Designing a minibinder against a DUF2129 domain-containing protein

Our target is a DUF2129 domain-containing protein from Fructilactobacillus florum.

Target sequence: MSEIPARTELIIGFLNQRSLRQLAKFGDMRYASLKMHYAIMYVNQADEQQQIEKIKQLRGIKSVAVAPTATLAADFAELNQQLSEDSQLS

Starting binder: HKKLRKKRLKKLKKKMKKMRKLAKRMQKAILKGNEKEMEKVENETLRLLQEMWKVFKKLLPKAESFVQFIKFNFPEVAHIALQNMPEFQKFQ

Here is the predicted structure of the unmutated complex.
């Protein structure tokens, strides 16, 4: 059984920098754009709906969306494996 | 030619390392509330994404594949890439 919880990526729209600092306390915030007024935060999938509801209630939050799941194309999988390994193979 | 492919892979790996460092800088800037550093890192991130695409397309010249590469390896910057790089906006 895996002990590593699944994560959900949230795209959060905010109005100002004060909201951003408060938001950062709710999860693993990995990126934020002051220019485009959004933040990327990871939360445990088990807590997804609870965290979304709490975040929506914060002052200065415009929106919360779950990031779409990426589809892995077969033609890049080989390349991606080579990039993640220190491979000298040909 | 395998020698040219290895050179391109090495270039892309170096840029991936740079991207990981930028991601850590952004995280630190967010926690400190350093707005100037956040803007600087975002500008550098956009520039580096453009550089990575130039190298990536020599290995796999499909914009869709580059978007998936970014979503898989650097998911935290995928949204900004899609919003700011015109050839990728249709993959949102």
């Amino acid at each position: 059984m895996s002990e590593i919880p699944a994560r959900t990526e949230l795209i959060i729209g905010f109005l100002n920098q004060r909201s951003l600092r408060q938001l950062a306390k709710f999860g693993d915030m990995r990126y934020a754009s002051l220019k485009m007024h959004y933040a990327i935060m990871y939360v445990n999938q088990a807590d997804e709906q609870q965290q979304i509801e709490k975040i929506k209630q914060l002052r200065g939050i415009k929106s919360v969306a779950v990031a779409p799941t990426a589809t892995l194309a077969a033609d890049f999988a080989e390349l991606n494996q080579q990039l993640s390994e220190d491979s000298q193979l040909s | 030619h395998k020698k040219l492919r290895k050179k391109r892979l090495k270039k892309l790996k170096k840029k991936m390392k740079k991207m990981r460092k930028l991601a850590k800088r952004m995280q630190k800037a967010i926690l400190k509330g350093n707005e100037k550093e956040m803007e600087k890192v975002e500008n550098e991130t956009l520039r580096l994404l453009q550089e990575m695409w130039k190298v990536f397309k020599k290995l796999l010249p499909k914009a869709e594949s580059f978007v998936q590469f970014i979503k898989f390896n650097f998911p935290e910057v995928a949204h900004i890439a899609l919003q700011n790089m015109p050839e990728f906006q249709k993959f949102q």

Every structure and every change in binding here comes from a prediction model; none is measured.

We begin with leucine in place of the binder's Glu35 and glutamate in place of Met38, a pair predicted to weaken binding. Glu35 originally hydrogen bonds to target Gln17, while Met38 rests against target Leu20, Ala32 and Leu34. The variant cannot be placed reliably. A charge in that greasy patch is a plausible cause, though the mutations aren't separated.

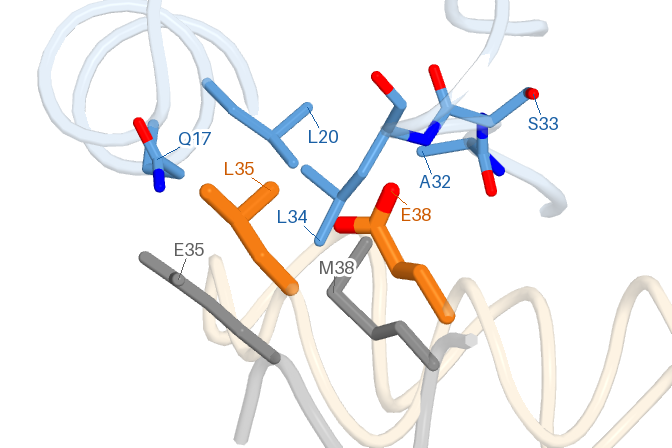
Leu35 and Glu38 are laid onto the earlier pose near target Gln17, Leu20 and Leu34, with old side chains gray, new ones orange and target residues blue. Dashes in these pictures mark polar contacts in a single prediction; the discussion ignores those that don't recur across predictions.

Back on the starting design, we put tryptophan in place of Met16, phenylalanine in place of Met26, isoleucine in place of Glu35 and valine in place of Leu60. This is predicted to be deleterious. The original residues meet target Leu83, Tyr31, Gln17 and Phe76, respectively, and no dependable complex emerges. Perhaps the rings crowd spaces that suit flexible methionines.

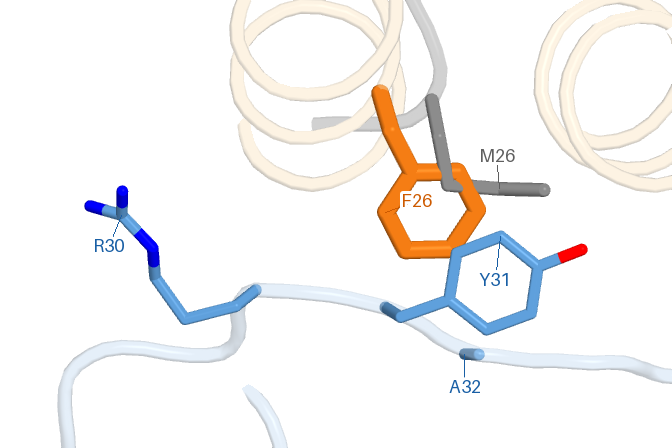
Phenylalanine replaces binder Met26 near target Tyr31.

Alanine in place of Ser65 is predicted to be neutral. Serine only grazes target Asp75 and Phe76, and alanine still grazes Phe76, so the hydroxyl seems to contribute little.

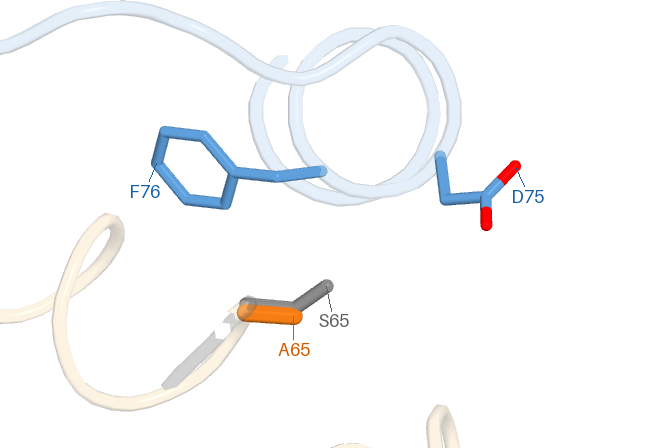
Alanine replaces binder Ser65 near target Asp75 and Phe76.

Valine in place of Ile30, with arginine in place of Asn84, brings no predicted change. The shorter valine keeps target Met29 but lets go of Tyr31 and Ala32. Arginine leans on target Met36, though close to the like charge of Lys35. These effects may cancel, and we keep the starting design.

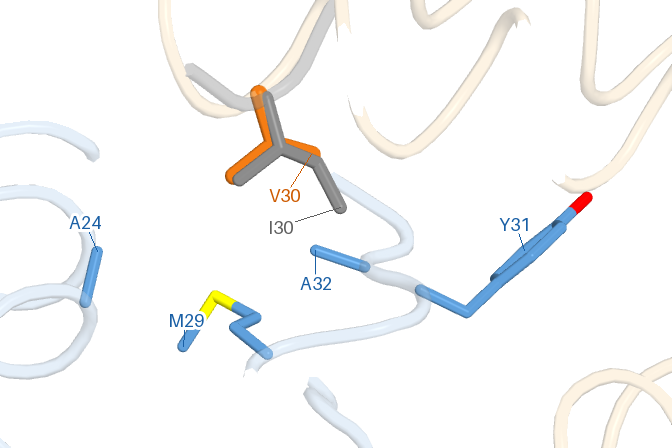
Valine replaces binder Ile30 near target Met29, Tyr31 and Ala32.

Now take glycine in place of Lys2 and alanine in place of Glu42: a predicted loss, with no settled binding arrangement. Lys2 has no lasting partner, whereas Glu42 hydrogen bonds to target Ser33. Losing that bond is the likelier cause, although glycine could also loosen the first helix.

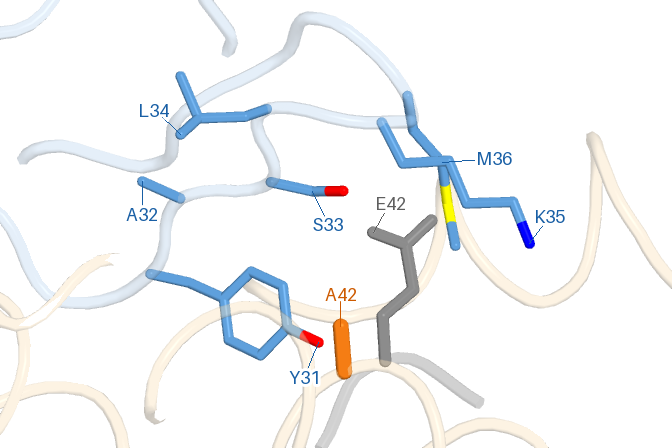
Alanine replaces binder Glu42 near target Ser33.

With methionine in place of Glu35 and isoleucine in place of Leu59, the modelled interaction gets stronger. Methionine gives up the hydrogen bond to target Gln17, but still touches Gln17 and Leu34 and adds Leu20 and Arg21. Isoleucine sits against target Leu79, as leucine does. The broader nonpolar contact at position 35 probably matters more. Both mutations enter the best design so far.

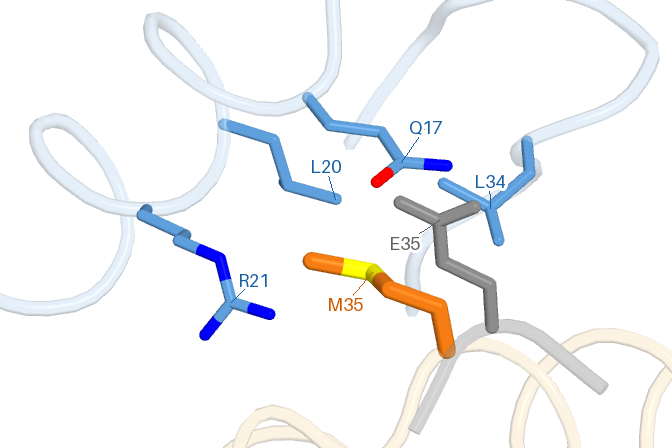
Methionine replaces binder Glu35 among target Gln17, Leu20, Arg21 and Leu34.

On that design, glutamate in place of Leu60 and alanine in place of Ser65 are predicted to be harmless, but aren't kept. Position 60 loses contact with target Asp75 and Leu79, and alanine just brushes target Phe76. Apparently this loop leucine is dispensable.

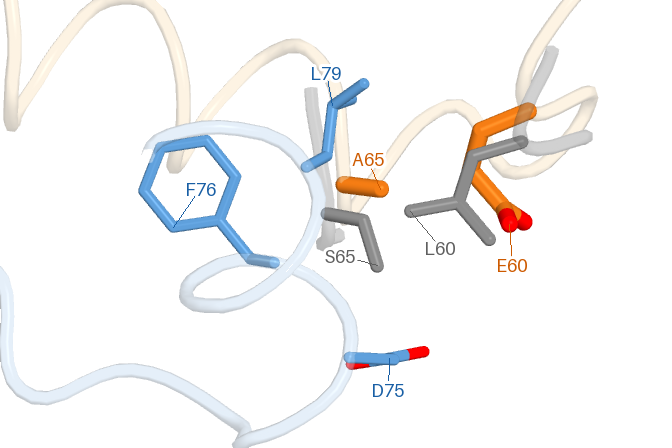
Glutamate and alanine replace binder Leu60 and Ser65 near target Asp75, Phe76 and Leu79.

Asparagine in place of Leu12 leaves predicted binding about the same. Leucine lies against target Leu83, which asparagine hardly reaches. Neighbours on the binder's first helix also cover Leu83 and may suffice. Leucine stays.

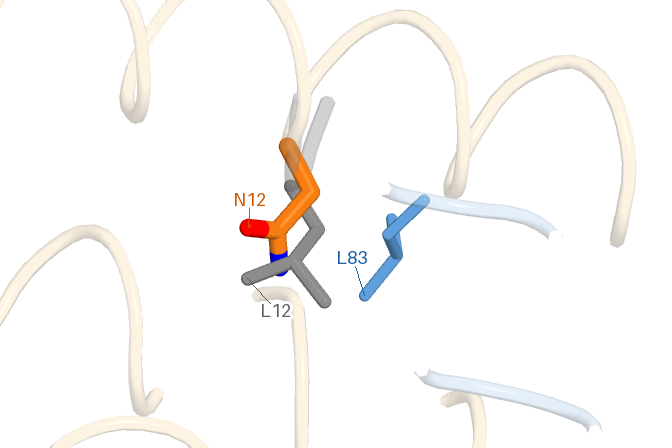
Asparagine replaces binder Leu12 beside target Leu83.

What about glutamate in place of Met35? The reversal is predicted to be harmful. Glutamate forms a salt bridge with target Arg21 but loses the packing against Leu20 and Arg21. This variant isolates position 35, and suggests that covering this surface is worth more than pairing charges. We keep methionine.

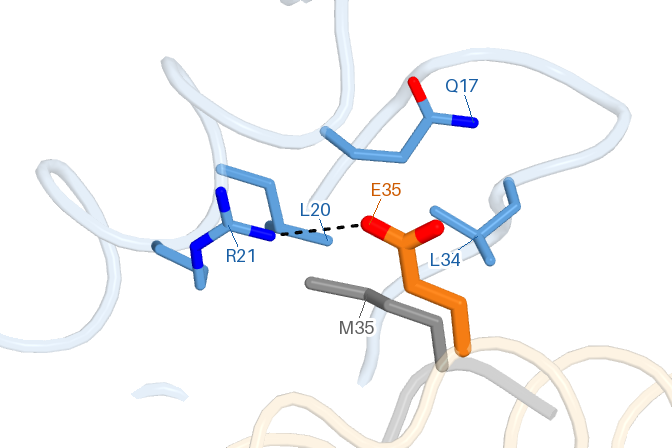
Glutamate replaces binder Met35 near target Leu20 and Arg21.

Next come asparagine in place of Leu12, arginine in place of Lys17, histidine in place of Phe69 and arginine in place of Gln83. The modelled interaction gets weaker, and its geometry becomes uncertain. Asn12 alone is tolerated and Lys17 has no stable contact. Suspicion therefore falls on making position 69 more polar beside target Phe76 and Leu83, or charging position 83 beside target Met36.

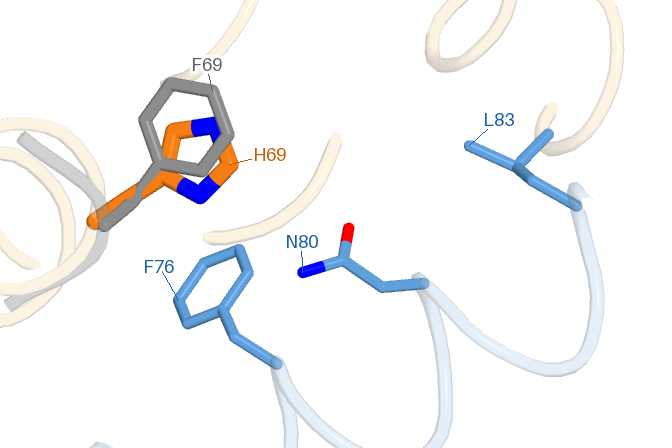
Histidine replaces binder Phe69 near target Phe76, Asn80 and Leu83.

Phenylalanine in place of Met26, with glutamine in place of Leu60, is predicted to weaken binding, leaving no trustworthy pose. Met26 normally touches target Tyr31, and Leu60 touches target Asp75 and Leu79. Since position 60 tolerates glutamate, and both variants carrying Phe26 fare poorly, crowding at Tyr31 is a reasonable guess.

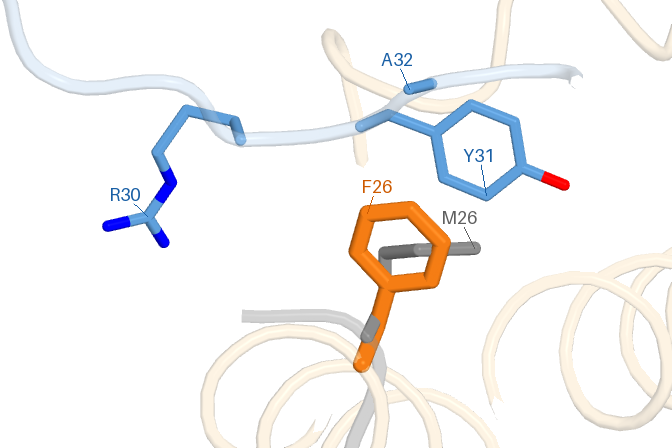
Phenylalanine replaces binder Met26 beside target Arg30, Tyr31 and Ala32.

Consider tyrosine in place of both Lys62 and Phe69, histidine in place of Asn73 and phenylalanine in place of Asn84. Together they are predicted to be deleterious, and the binder finds no convincing placement. Tyrosine cannot keep Lys62's salt bridge to target Asp75, and at position 69 it brings a hydroxyl toward target Phe76 and Leu83. The asparagines only skim the target, but their replacements add bulk. Any of these could contribute.

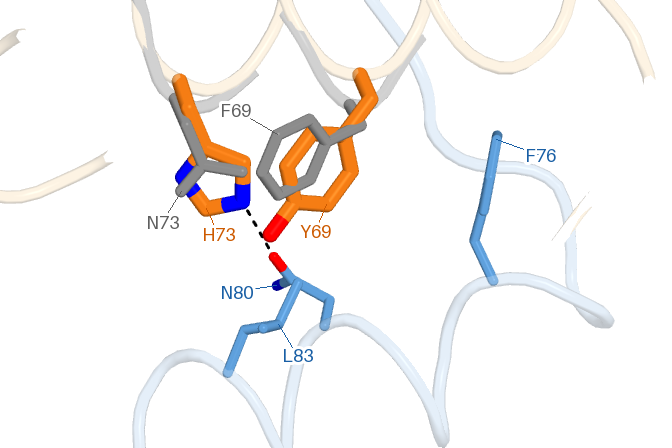
Tyrosine and histidine replace binder Phe69 and Asn73 near target Phe76, Asn80 and Leu83.

Leucine in place of both Ala23 and Glu39 gives a predicted gain. Neither original residue holds a steady contact. Now Leu23 reaches target Tyr31, and Leu39 lies against target Leu34 and Lys35. Nearby, binder Thr45 gains a hydrogen bond to Tyr31, and binder Glu42 to the backbone of Lys35, though binder Ile80 loses its backbone bond to target Tyr38. The leucines seem to fill unused space, and both go forward.

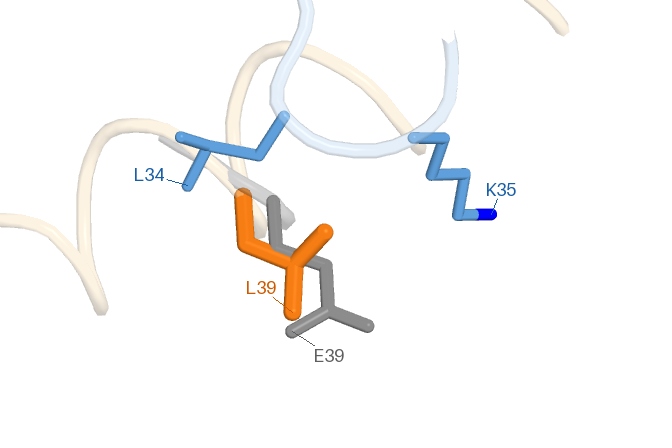
Leucine replaces binder Glu39 beside target Leu34 and Lys35.

Then we have arginine in place of both Lys3 and Lys71, proline in place of Glu76 and histidine in place of Asn84. The set is predicted to be neutral. Arg3 has no regular partner, while Arg71 meets target Pro68 and Ala70, Pro76 trades target Tyr31 for Arg30 and Tyr42, and His84 settles on target Met36. Extra contact needn't bring a predicted gain, and the best design so far stands.

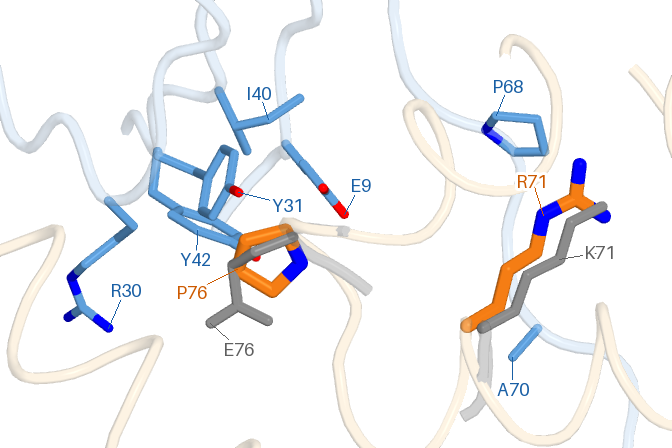
Proline and arginine replace binder Glu76 and Lys71 near target Arg30, Tyr42, Pro68 and Ala70.

Histidine in place of Lys6, aspartate in place of Asn43, glutamate in place of Leu60 and alanine in place of Ser65 are predicted to be beneficial. Aspartate turns a hydrogen bond with target Lys35 into a salt bridge. That is a tempting explanation, since His6 has no consistent contact and the other pair is neutral in an earlier background, but nothing isolates it. Meanwhile, binder residues 60 and 62 both let go of target Asp75. All four mutations are kept.

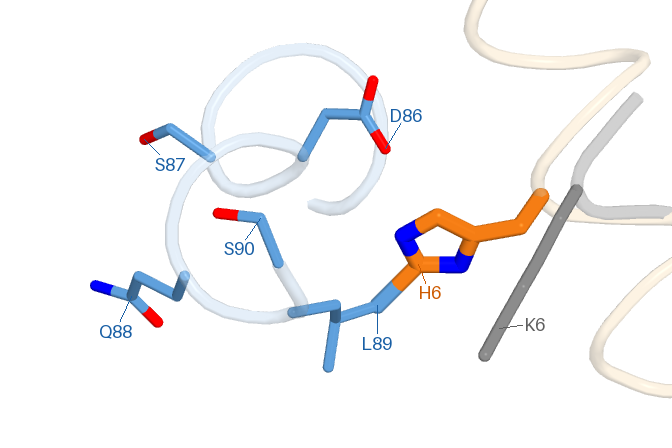
Histidine replaces binder Lys6, shown with target Asp86 through Ser90.

Threonine in place of Leu12 is predicted to strengthen binding, and is kept. Both side chains touch target Leu83, so the local contact doesn't explain it. Elsewhere, binder Phe56 now reaches Leu83 and binder Gln68 hydrogen bonds to the backbone of target Ala73. The smaller residue may let the helices settle differently.

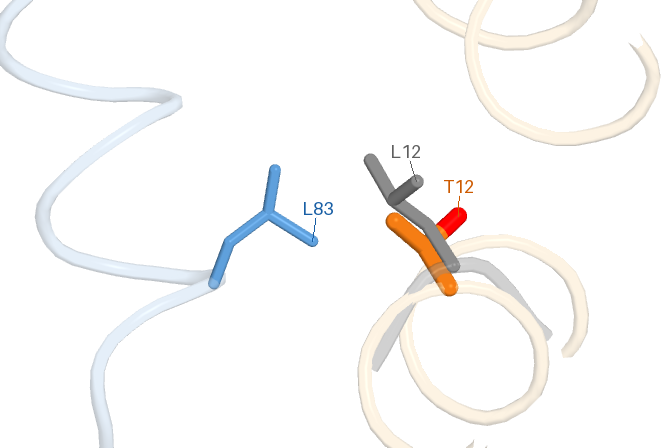
Threonine replaces binder Leu12 beside target Leu83.

That variant is the best overall, with a large predicted gain over the start. It carries His6, Thr12, Leu23, Met35, Leu39, Asp43, Ile59, Glu60 and Ala65.

Final binder: HKKLRHKRLKKTKKKMKKMRKLLKRMQKAILKGNMKEMLKVEDETLRLLQEMWKVFKKIEPKAEAFVQFIKFNFPEVAHIALQNMPEFQKFQ

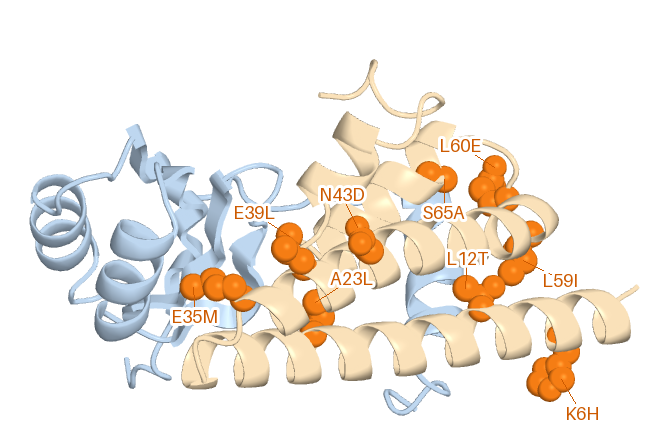
The final complex shows the target in pale blue and the binder in pale orange, with side chains changed from the start as orange spheres.

So what does this target want? The predictions favor nonpolar cover around its Tyr31 and Leu34, supplied by binder Leu23, Met26, Met35, Met38 and Leu39. The clearest evidence there is for methionine over glutamate at 35. Alongside, they favor acidic binder residues, with Glu42 meeting target Ser33 and Asp43 meeting target Lys35. Binder His79 and Ile80 extend the surface over target Tyr38.

On the target helix bearing Phe76, Leu79 and Leu83, the favored design keeps hydrophobic binder residues Leu9, Met16, Phe56, Ile59 and Phe69, with the smaller threonine at 12. Binder positions 60 and 65 look more forgiving. The predictions caution against a ring at binder position 26, a charge at 38, alanine at 42 and a more polar ring at 69, though each of those appears only alongside other mutations.